# Fitting a minibinder to a DUF3830 family protein

The starting design is a 75-residue minibinder that lays its second and third helices against a DUF3830 family protein. All structures and binding outcomes here are a model's predictions, not measurements.

Target: MSTTPKRIFLEFEGGPRAEATLLLDAAPKTAEAIWSALESPVSDDVMHAMYAGPEIMFGLPQSAQTFDPTALPAENQQVIPAAGDLVWFFQPKELMAGLDFELWEVGIFYGKGGRIFGPLGWTPCTIWASITSGLEEFAAACQETRTIGLKKLTIGRIE

Starting design: MTAIEQALEIAQKLLTSKKMKLAIAIARNIDDEQIKYDYIKQAYNDFEKSAKKEDLADLKRLKELLKKAKKYLNQ

Predicted structure:
């Protein structure tokens, strides 16, 4: 059991910035693994999901691929995330036909009506963190990625 | 072959990033033409930003195919 809160920032280049709290009681192993992987801030050009609803997909860069994602247990899994929920999604290569690399994804659900559903069907994912401040402005920036394209997002620890 | 299927083939030829490889893989594996269009459109917008001279003919054709697909989907 962890009594010390752990928080992260989610910041688009040029703003805005949201802050999320790790769900250490509900998803301890997943949250701690990703926390450890965030020793330094990481960035990705996030892509809007076109199937899951209000989600942007953040690929964890190779520098943060420091744990064994297949060793993580199912924790706090959902198929219907709440607004602000961060999910963890790992997919081995070629599980989706024609994709020759692993997916190390943080899915960020920024609004209502999200569903963790894609080409492989309903895919329960661990909810490991939730946005606790800045969601409204952050969500507007996420929506822009649907129409204007990829935007650079940085994720890091708040100490 | 439909405009979307032709667009997927051209998009496949233009792939240079993991993110756009993901977008196109999703588009190929989803049985919904509007969602295929949405992912291909995202890929097109990304290709346009980094277009090389040798890709311009393919980009122009991809743009035309996406216009055709959008017109059909809005019916």
């Amino acid at each position: 059991m962890s009594t010390t809160p752990k928080r992260i920032f989610l910041e688009f280049e040029g703003g805005p910035r949201a802050e999320a709290t790790l769900l250490l009681d509900a998803a301890p192993k997943t949250a701690e693994a990703i926390w450890s992987a965030l020793e330094s801030p990481v960035s990705d050009d996030v892509m809007h999901a076109m199937y899951a609803g209000p989600e942007i997909m953040f690929g964890l860069p190779q520098s943060a691929q420091t744990f064994d994602p297949t060793a993580l247990p199912a924790e706090n899994q959902q198929v219907i995330p709440a607004a602000g929920d961060l999910v963890w999604f790992f997919q081995p290569k070629e599980l989706m036909a024609g994709l020759d690399f692993e997916l190390w994804e943080v899915g960020i659900f920024y609004g209502k009506g999200g569903r963790i559903f894609g080409p492989l069907g309903w895919t329960p994912c661990t909810i490991w963190a939730s946005i606790t401040s800045g969601l409204e402005e952050f969500a507007a920036a996420c929506q822009e990625t649907r129409t204007i394209g990829l935007k650079k997002l940085t994720i890091g620890r708040i100490e | 072959m439909t405009a979307i299927e032709q667009a997927l083939e051209i998009a496949q030829k233009l792939l240079t990033s993991k993110k756009m490889k993901l977008a196109i893989a999703i588009a190929r594996n989803i049985d919904d033409e509007q969602i295929k269009y949405d992912y291909i459109k995202q890929a097109y917008n990304d290709f346009e930003k980094s277009a090389k001279k040798e890709d311009l003919a393919d980009l122009k054709r991809l743009k035309e195919l996406l216009k055709k697909a959008k017109k059909y989907l809005n019916q």

On binder helix 2, Lys19 forms a salt bridge with target Asp44, Leu22 and Ala23 cover target Met47, and Ile26 meets target Met96 and Pro119. Helix 3 runs from target Tyr51 and Met50 to Leu150. Each round mutates the parent, the best design so far, which is replaced only by an improvement. Residues belong to the binder unless identified as the target's.

## The two helices and their connecting loop

Round 1 combines Ala23Leu with Lys49His, and predicted affinity falls sharply. Leu23 still meets target Met47, but His49 gives up a faint contact with target residues 148–150, and Lys19 loses its hydrogen bond to the target's Met57 backbone. Leucine may be too bulky where alanine lets the helix sit close.

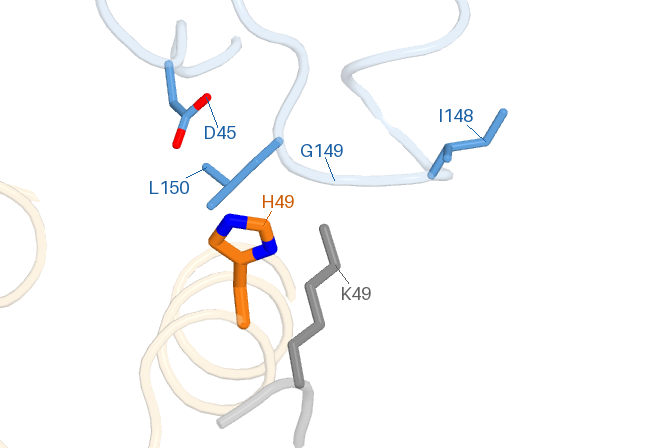
Lys49His beside target Ile148, Gly149 and Leu150, with the old side chain gray, the new one orange and target residues blue. Throughout, dashed lines are the polar contacts of just the one model drawn; the text follows the consensus of the predictions, so the two can differ.

In round 2, Ile35Leu with Ser50Asn is predicted to bind worse. Leu35 keeps its contact with target Tyr51 and adds target Met50, while position 50 has no lasting partner either way. The contacts do not explain the decline.

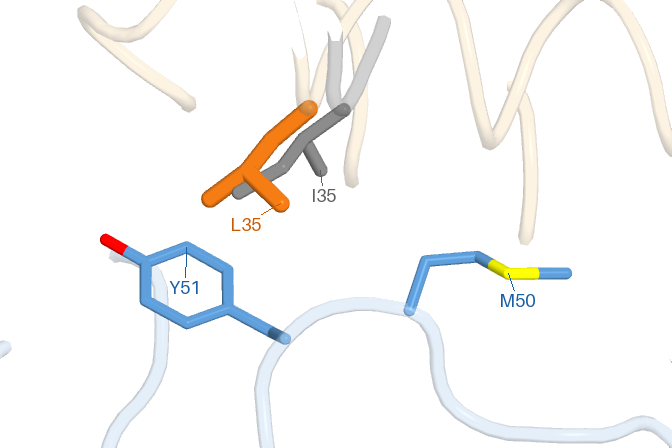
Ile35Leu beside target Met50 and Tyr51.

Round 3, Asn29Leu with Ile35Met, leaves predicted binding about level. Leucine's side chain cannot make Asn29's hydrogen bond to the target's Ala97 backbone, and Met35 leaves target Tyr51. The binder shifts, and new hydrogen bonds to the target backbone at Gly98 and Asp45 may compensate.

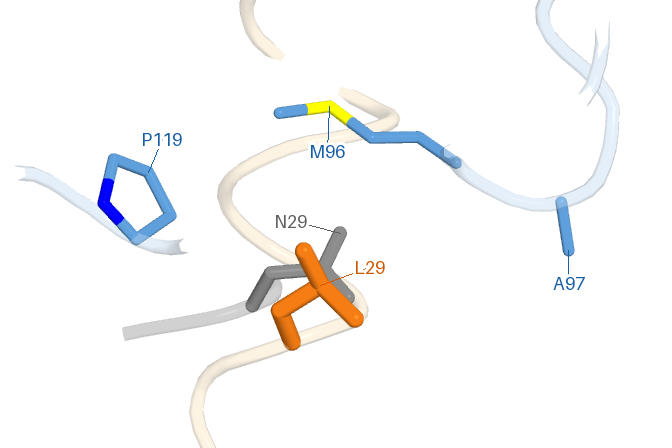
Asn29Leu with target Met96, Ala97 and Pro119.

Round 4 pairs Lys19Arg with Asp46Ser, and the model finds binding far less likely. In the parent both positions touch target Leu150, and Lys19 pairs with target Asp44. The mutant cannot be placed reliably, so its contacts offer no explanation.

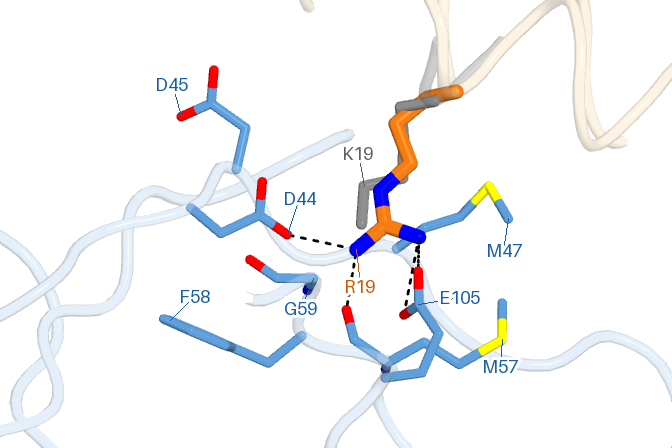
Lys19Arg near target Asp44, Met57 and Glu105.

With Ile26Gly and Ile30Leu in round 5, predicted affinity falls steeply. The two isoleucines had together covered target Tyr51, Met96 and Pro119, and no dependable arrangement remains. Glycine removes a nonpolar side chain and tends to loosen helices, making it the likelier cause.

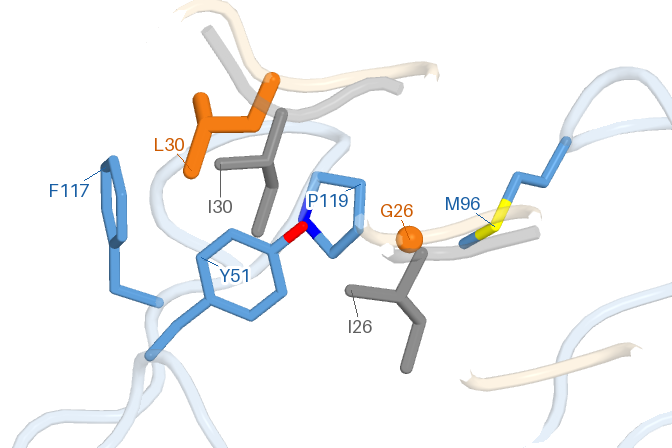
Ile26Gly and Ile30Leu near target Tyr51, Met96 and Pro119.

## Around target Met47 and its acidic neighbors

Round 6 brings Lys19Leu and Ile35Tyr, and the design is predicted to bind worse. Uncharged Leu19 loses the salt bridge to target Asp44, while Tyr35 leaves target Tyr51 and only grazes target Met50. The binder moves, also breaking Asp38's salt bridge to target Arg146. Lost charge pairing plausibly contributes.

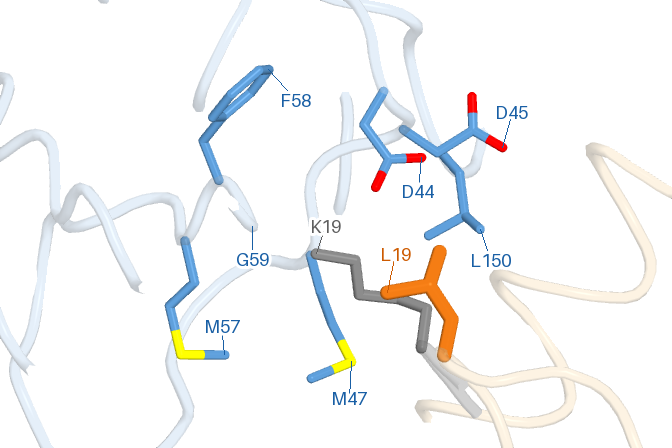
Lys19Leu near target Asp44, Asp45 and Met47.

Round 7 tries Leu22Lys with Ile30Ser, and predicted affinity is essentially unchanged. Lys22 keeps leucine's contacts with target Met47 and Leu103 and adds a salt bridge to target Glu105. Ser30 trades nonpolar contacts for a hydrogen bond to target Tyr51. Gains and losses may cancel, and the parent stays.

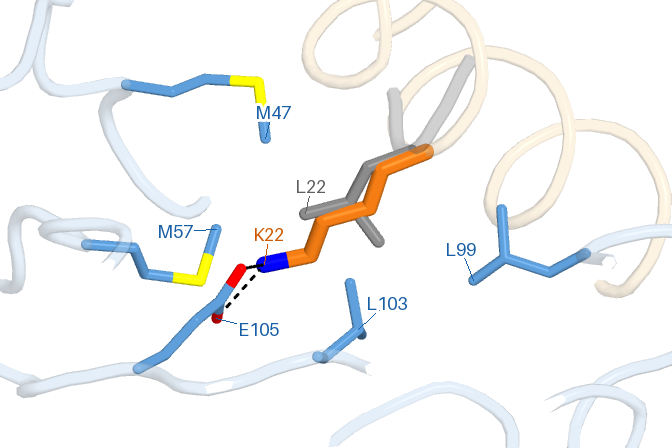
Leu22Lys with target Met47, Leu103 and Glu105.

In round 8, Leu22Gly with Asp38Glu is much less likely to bind, by the model. No trustworthy complex emerges. Glycine removes the side chain covering target Met47 and Leu103, and the longer glutamate may fit target Arg146 less well.

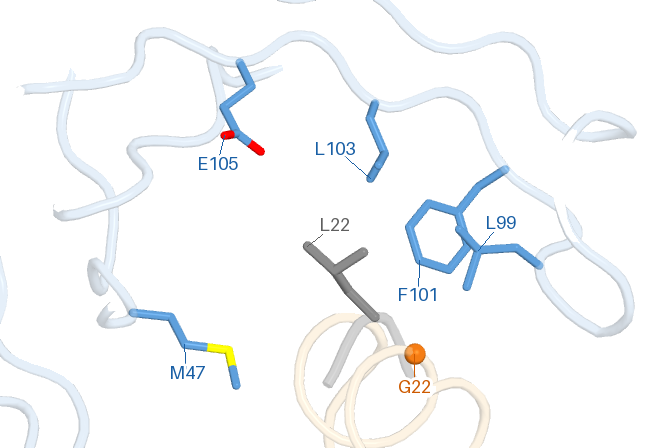
Leu22Gly near target Met47, Leu99 and Leu103.

Round 9, Leu22Phe with Ala25Lys, is predicted to bind far worse. The binder's placement is again uncertain. A rigid ring may crowd target Met47 and Leu103, and a long, charged lysine may not suit alanine's place against target Met96 and Leu99.

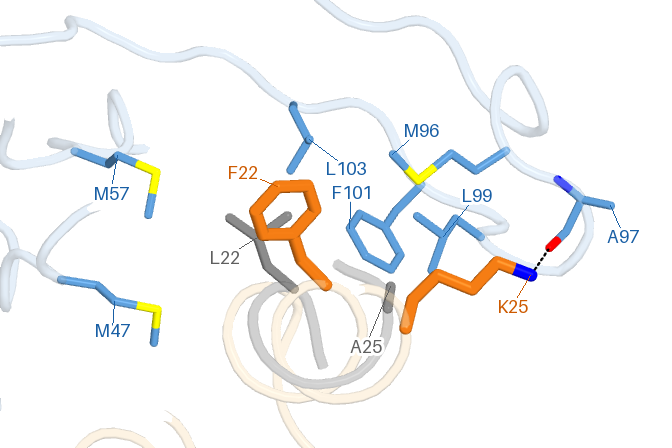
Leu22Phe and Ala25Lys near target Met47, Met96, Leu99 and Leu103.

Round 10 joins Ala23Leu to Lys49Gly, and predicted affinity falls a long way. Leu23 gains no partner beyond target Met47, Gly49 disengages, and polar links to target Met57 and Arg146 disappear. The echo of round 1 suggests crowding at position 23, although both rounds also remove Lys49.

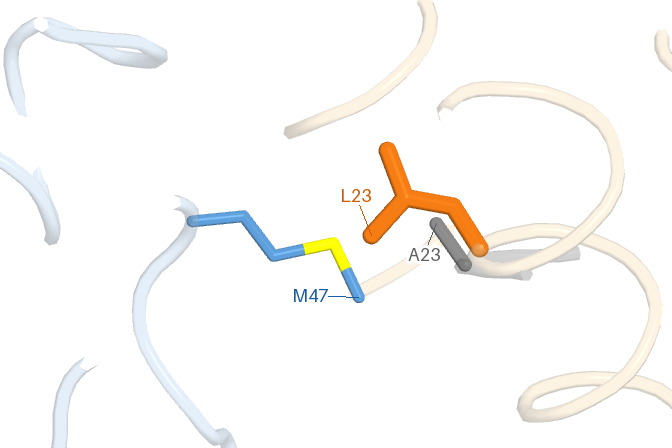
Ala23Leu beside target Met47.

Round 11 combines Lys19Arg with Ile30Ser, and the design is predicted to bind better. Arg19 keeps the links to target Asp44 and Met57 and adds a salt bridge to target Glu105, as its broad, charged guanidinium group can serve several partners. Ser30 hydrogen-bonds to target Tyr51, which Ile26 and Tyr39 now also touch. Either mutation may contribute, and both enter the parent. Round 4's loss therefore seems tied to Asp46Ser or to that pairing.

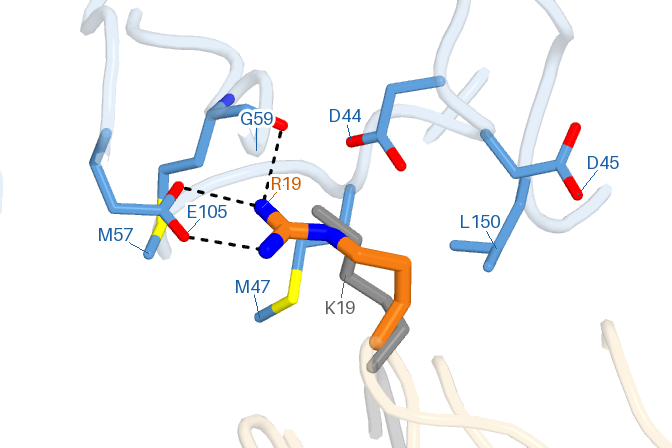
Lys19Arg with target Asp44, Asp45, Met57 and Glu105.

## The target loops at Tyr51, Met96 and Leu150

In round 12, Asn29Ser with Ile35Met lowers predicted affinity. Serine, probably too short, loses the hydrogen bond to target Ala97 and only brushes target Met96. Ile26 also leaves target Pro119, and Met35's added contact with target Met50 apparently does not compensate.

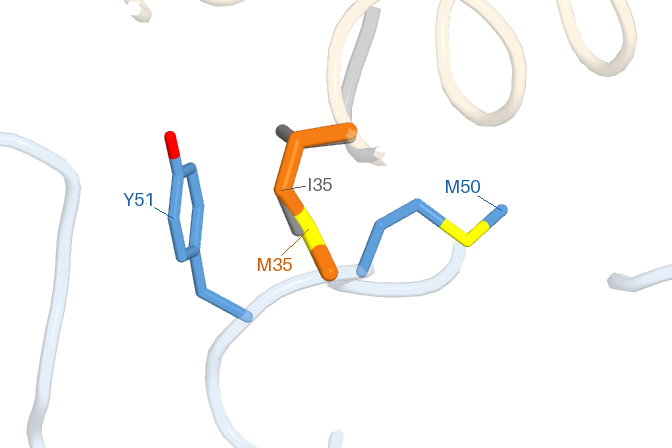
Ile35Met beside target Met50 and Tyr51.

Round 13 introduces Leu15Phe and Asp46Thr, and predicted affinity rises. Position 15 makes no persistent contact, and Thr46 keeps aspartate's packing and backbone hydrogen bond at target Leu150. Nearby, Gln42 reaches target Leu150 as Met20 leaves it, and Lys49 moves its hydrogen bond along the target backbone from Leu150 to Ile148. These exchanges do not clearly explain the gain. Both mutations are carried forward.

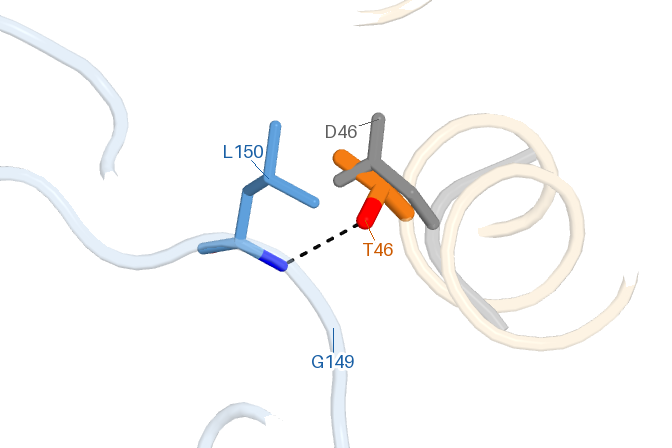
Asp46Thr beside target Gly149 and Leu150.

Round 14, Arg19Lys with Thr46Tyr, makes binding less likely, by the model. Lys19 still pairs with target Asp44 but loses target Glu105 and Met57. Tyr46 exchanges the hydrogen bond to target Leu150 for one to target Asp45. This fits a preference for arginine without isolating it.

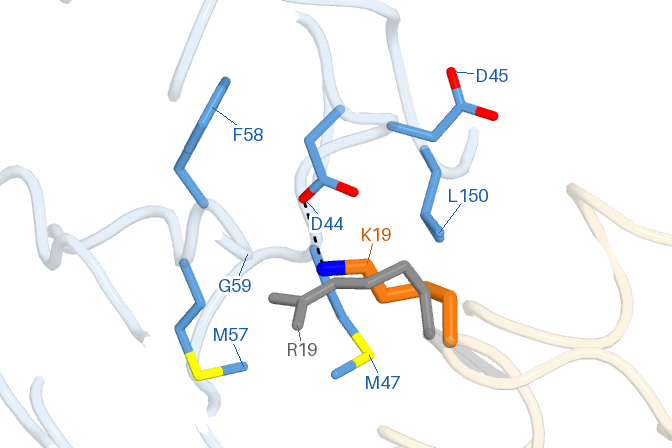
Arg19Lys near target Asp44, Met47 and Leu150.

With Ala23Phe and Ile35Phe, round 15 is predicted to bind far worse. Phe23 adds contact with target Leu150 and Phe35 with target Met50, yet Ile26 leaves target Tyr51 and Gln42 leaves target Met50. The rings may prop the surfaces apart, consistent with the earlier enlargements at position 23.

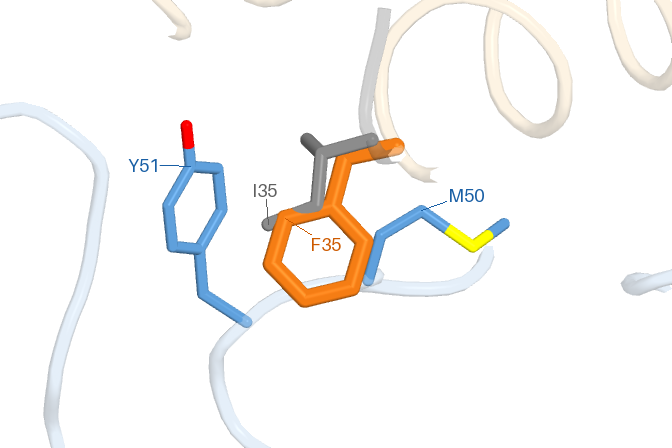
Ile35Phe beside target Met50 and Tyr51.

Round 16 tests Ile35Leu with Tyr39Ile, and predicted affinity falls heavily. Tyr39 spans target Met47, Ala49, Met50 and Tyr51 and hydrogen-bonds to the target's Met50 backbone, whereas Ile39 merely touches that methionine. Leu35 makes the same contacts as in round 2, so losing the tyrosine probably explains the larger drop.

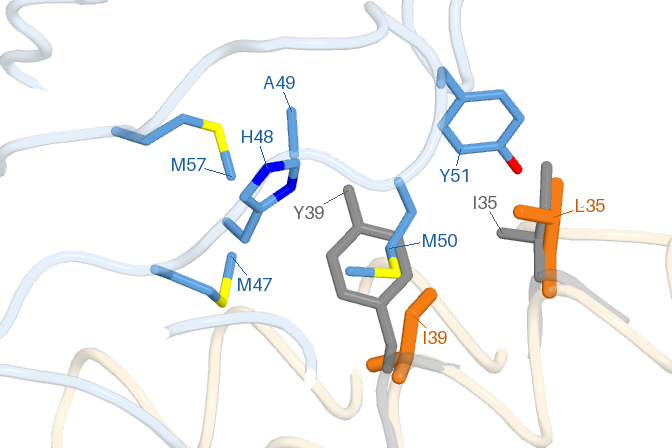
Tyr39Ile and Ile35Leu with target Met47, Ala49, Met50 and Tyr51.

In round 17, Asn29Met with Ile35Trp is predicted to bind worse. Met29 reaches target Pro119 and Leu120, and Trp35 adds target Met50, but the hydrogen bond to target Ala97 goes, as do contacts made by Leu22 and Gln42. The extra nonpolar surface apparently does not repay these losses.

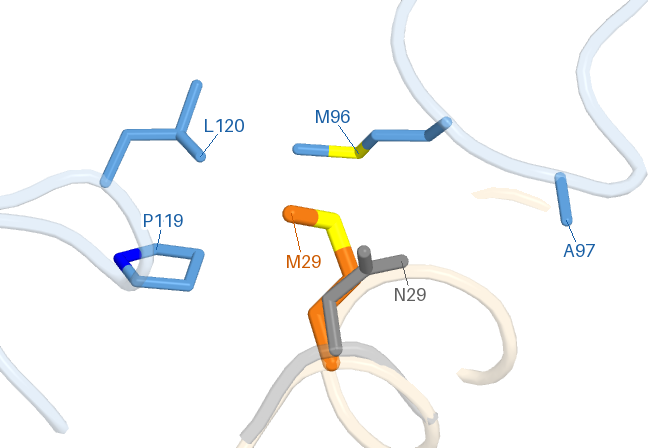
Asn29Met with target Met96, Ala97, Pro119 and Leu120.

## The rim of the interface

Round 18 makes Arg28Gln and Ser50Thr, and predicted binding holds about steady. Neither position engages the target consistently before or after, which fits the neutral result. The parent is retained.

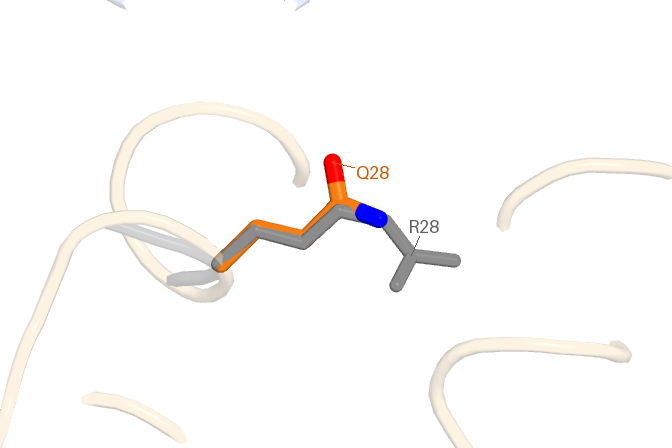
Arg28Gln, with no target residue near enough to draw.

Round 19 pairs Met20Leu with Asn45Ala, and the model finds binding more likely. Leu20 rests against target Leu150, which the parent's methionine does not reliably reach. Ala45 gives up a hydrogen bond to the target's Thr147 backbone and only skims that loop. Added nonpolar contact and alanine's preference for helices could each help, and both mutations are kept.

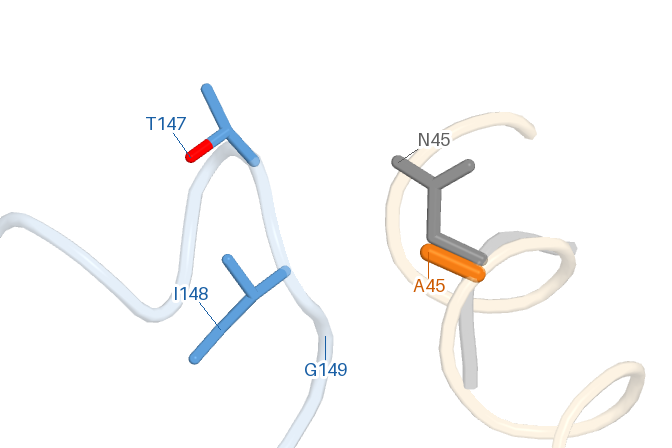
Asn45Ala beside target Thr147, Ile148 and Gly149.

## The whole interface

The best design comes from round 19 and is predicted to bind far better than the start. It carries Leu15Phe, Lys19Arg, Met20Leu, Ile30Ser, Asn45Ala and Asp46Thr.

Final design: MTAIEQALEIAQKLFTSKRLKLAIAIARNSDDEQIKYDYIKQAYATFEKSAKKEDLADLKRLKELLKKAKKYLNQ

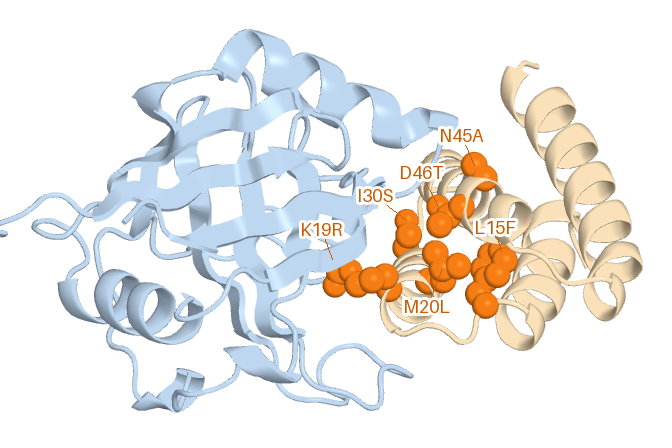
The final complex, with the target pale blue, the binder pale orange and side chains that differ from the start as orange spheres.

Because mutations come in pairs, preferences at single positions are inferences. The predictions favor a closely fitted nonpolar center: Leu22 and a small Ala23 over target Met47, Ala25 against target Leu99, and Ile26 among target Tyr51, Met96 and Pro119. They favor Tyr39 along target residues 47–51 and Ile35 at target Tyr51, where no replacement features in an improvement.

Around that center, they favor well-placed polar groups: Arg19 between target Asp44 and Glu105, Asp38 at target Arg146, and Ser30 at target Tyr51. Asn29, Gln42, Thr46 and Lys49 supply hydrogen bonds to the target backbone, while Leu20 and Ala45 together suit the loop bearing target Leu150.

The predictions argue against bulk at binder position 23, glycine at 22 or 26, aromatic rings at 35, and removing the charge at 19 or the tyrosine at 39. A larger side chain often touches more of this target while its neighbors lose contact, so the predictions favor additions that preserve the existing fit.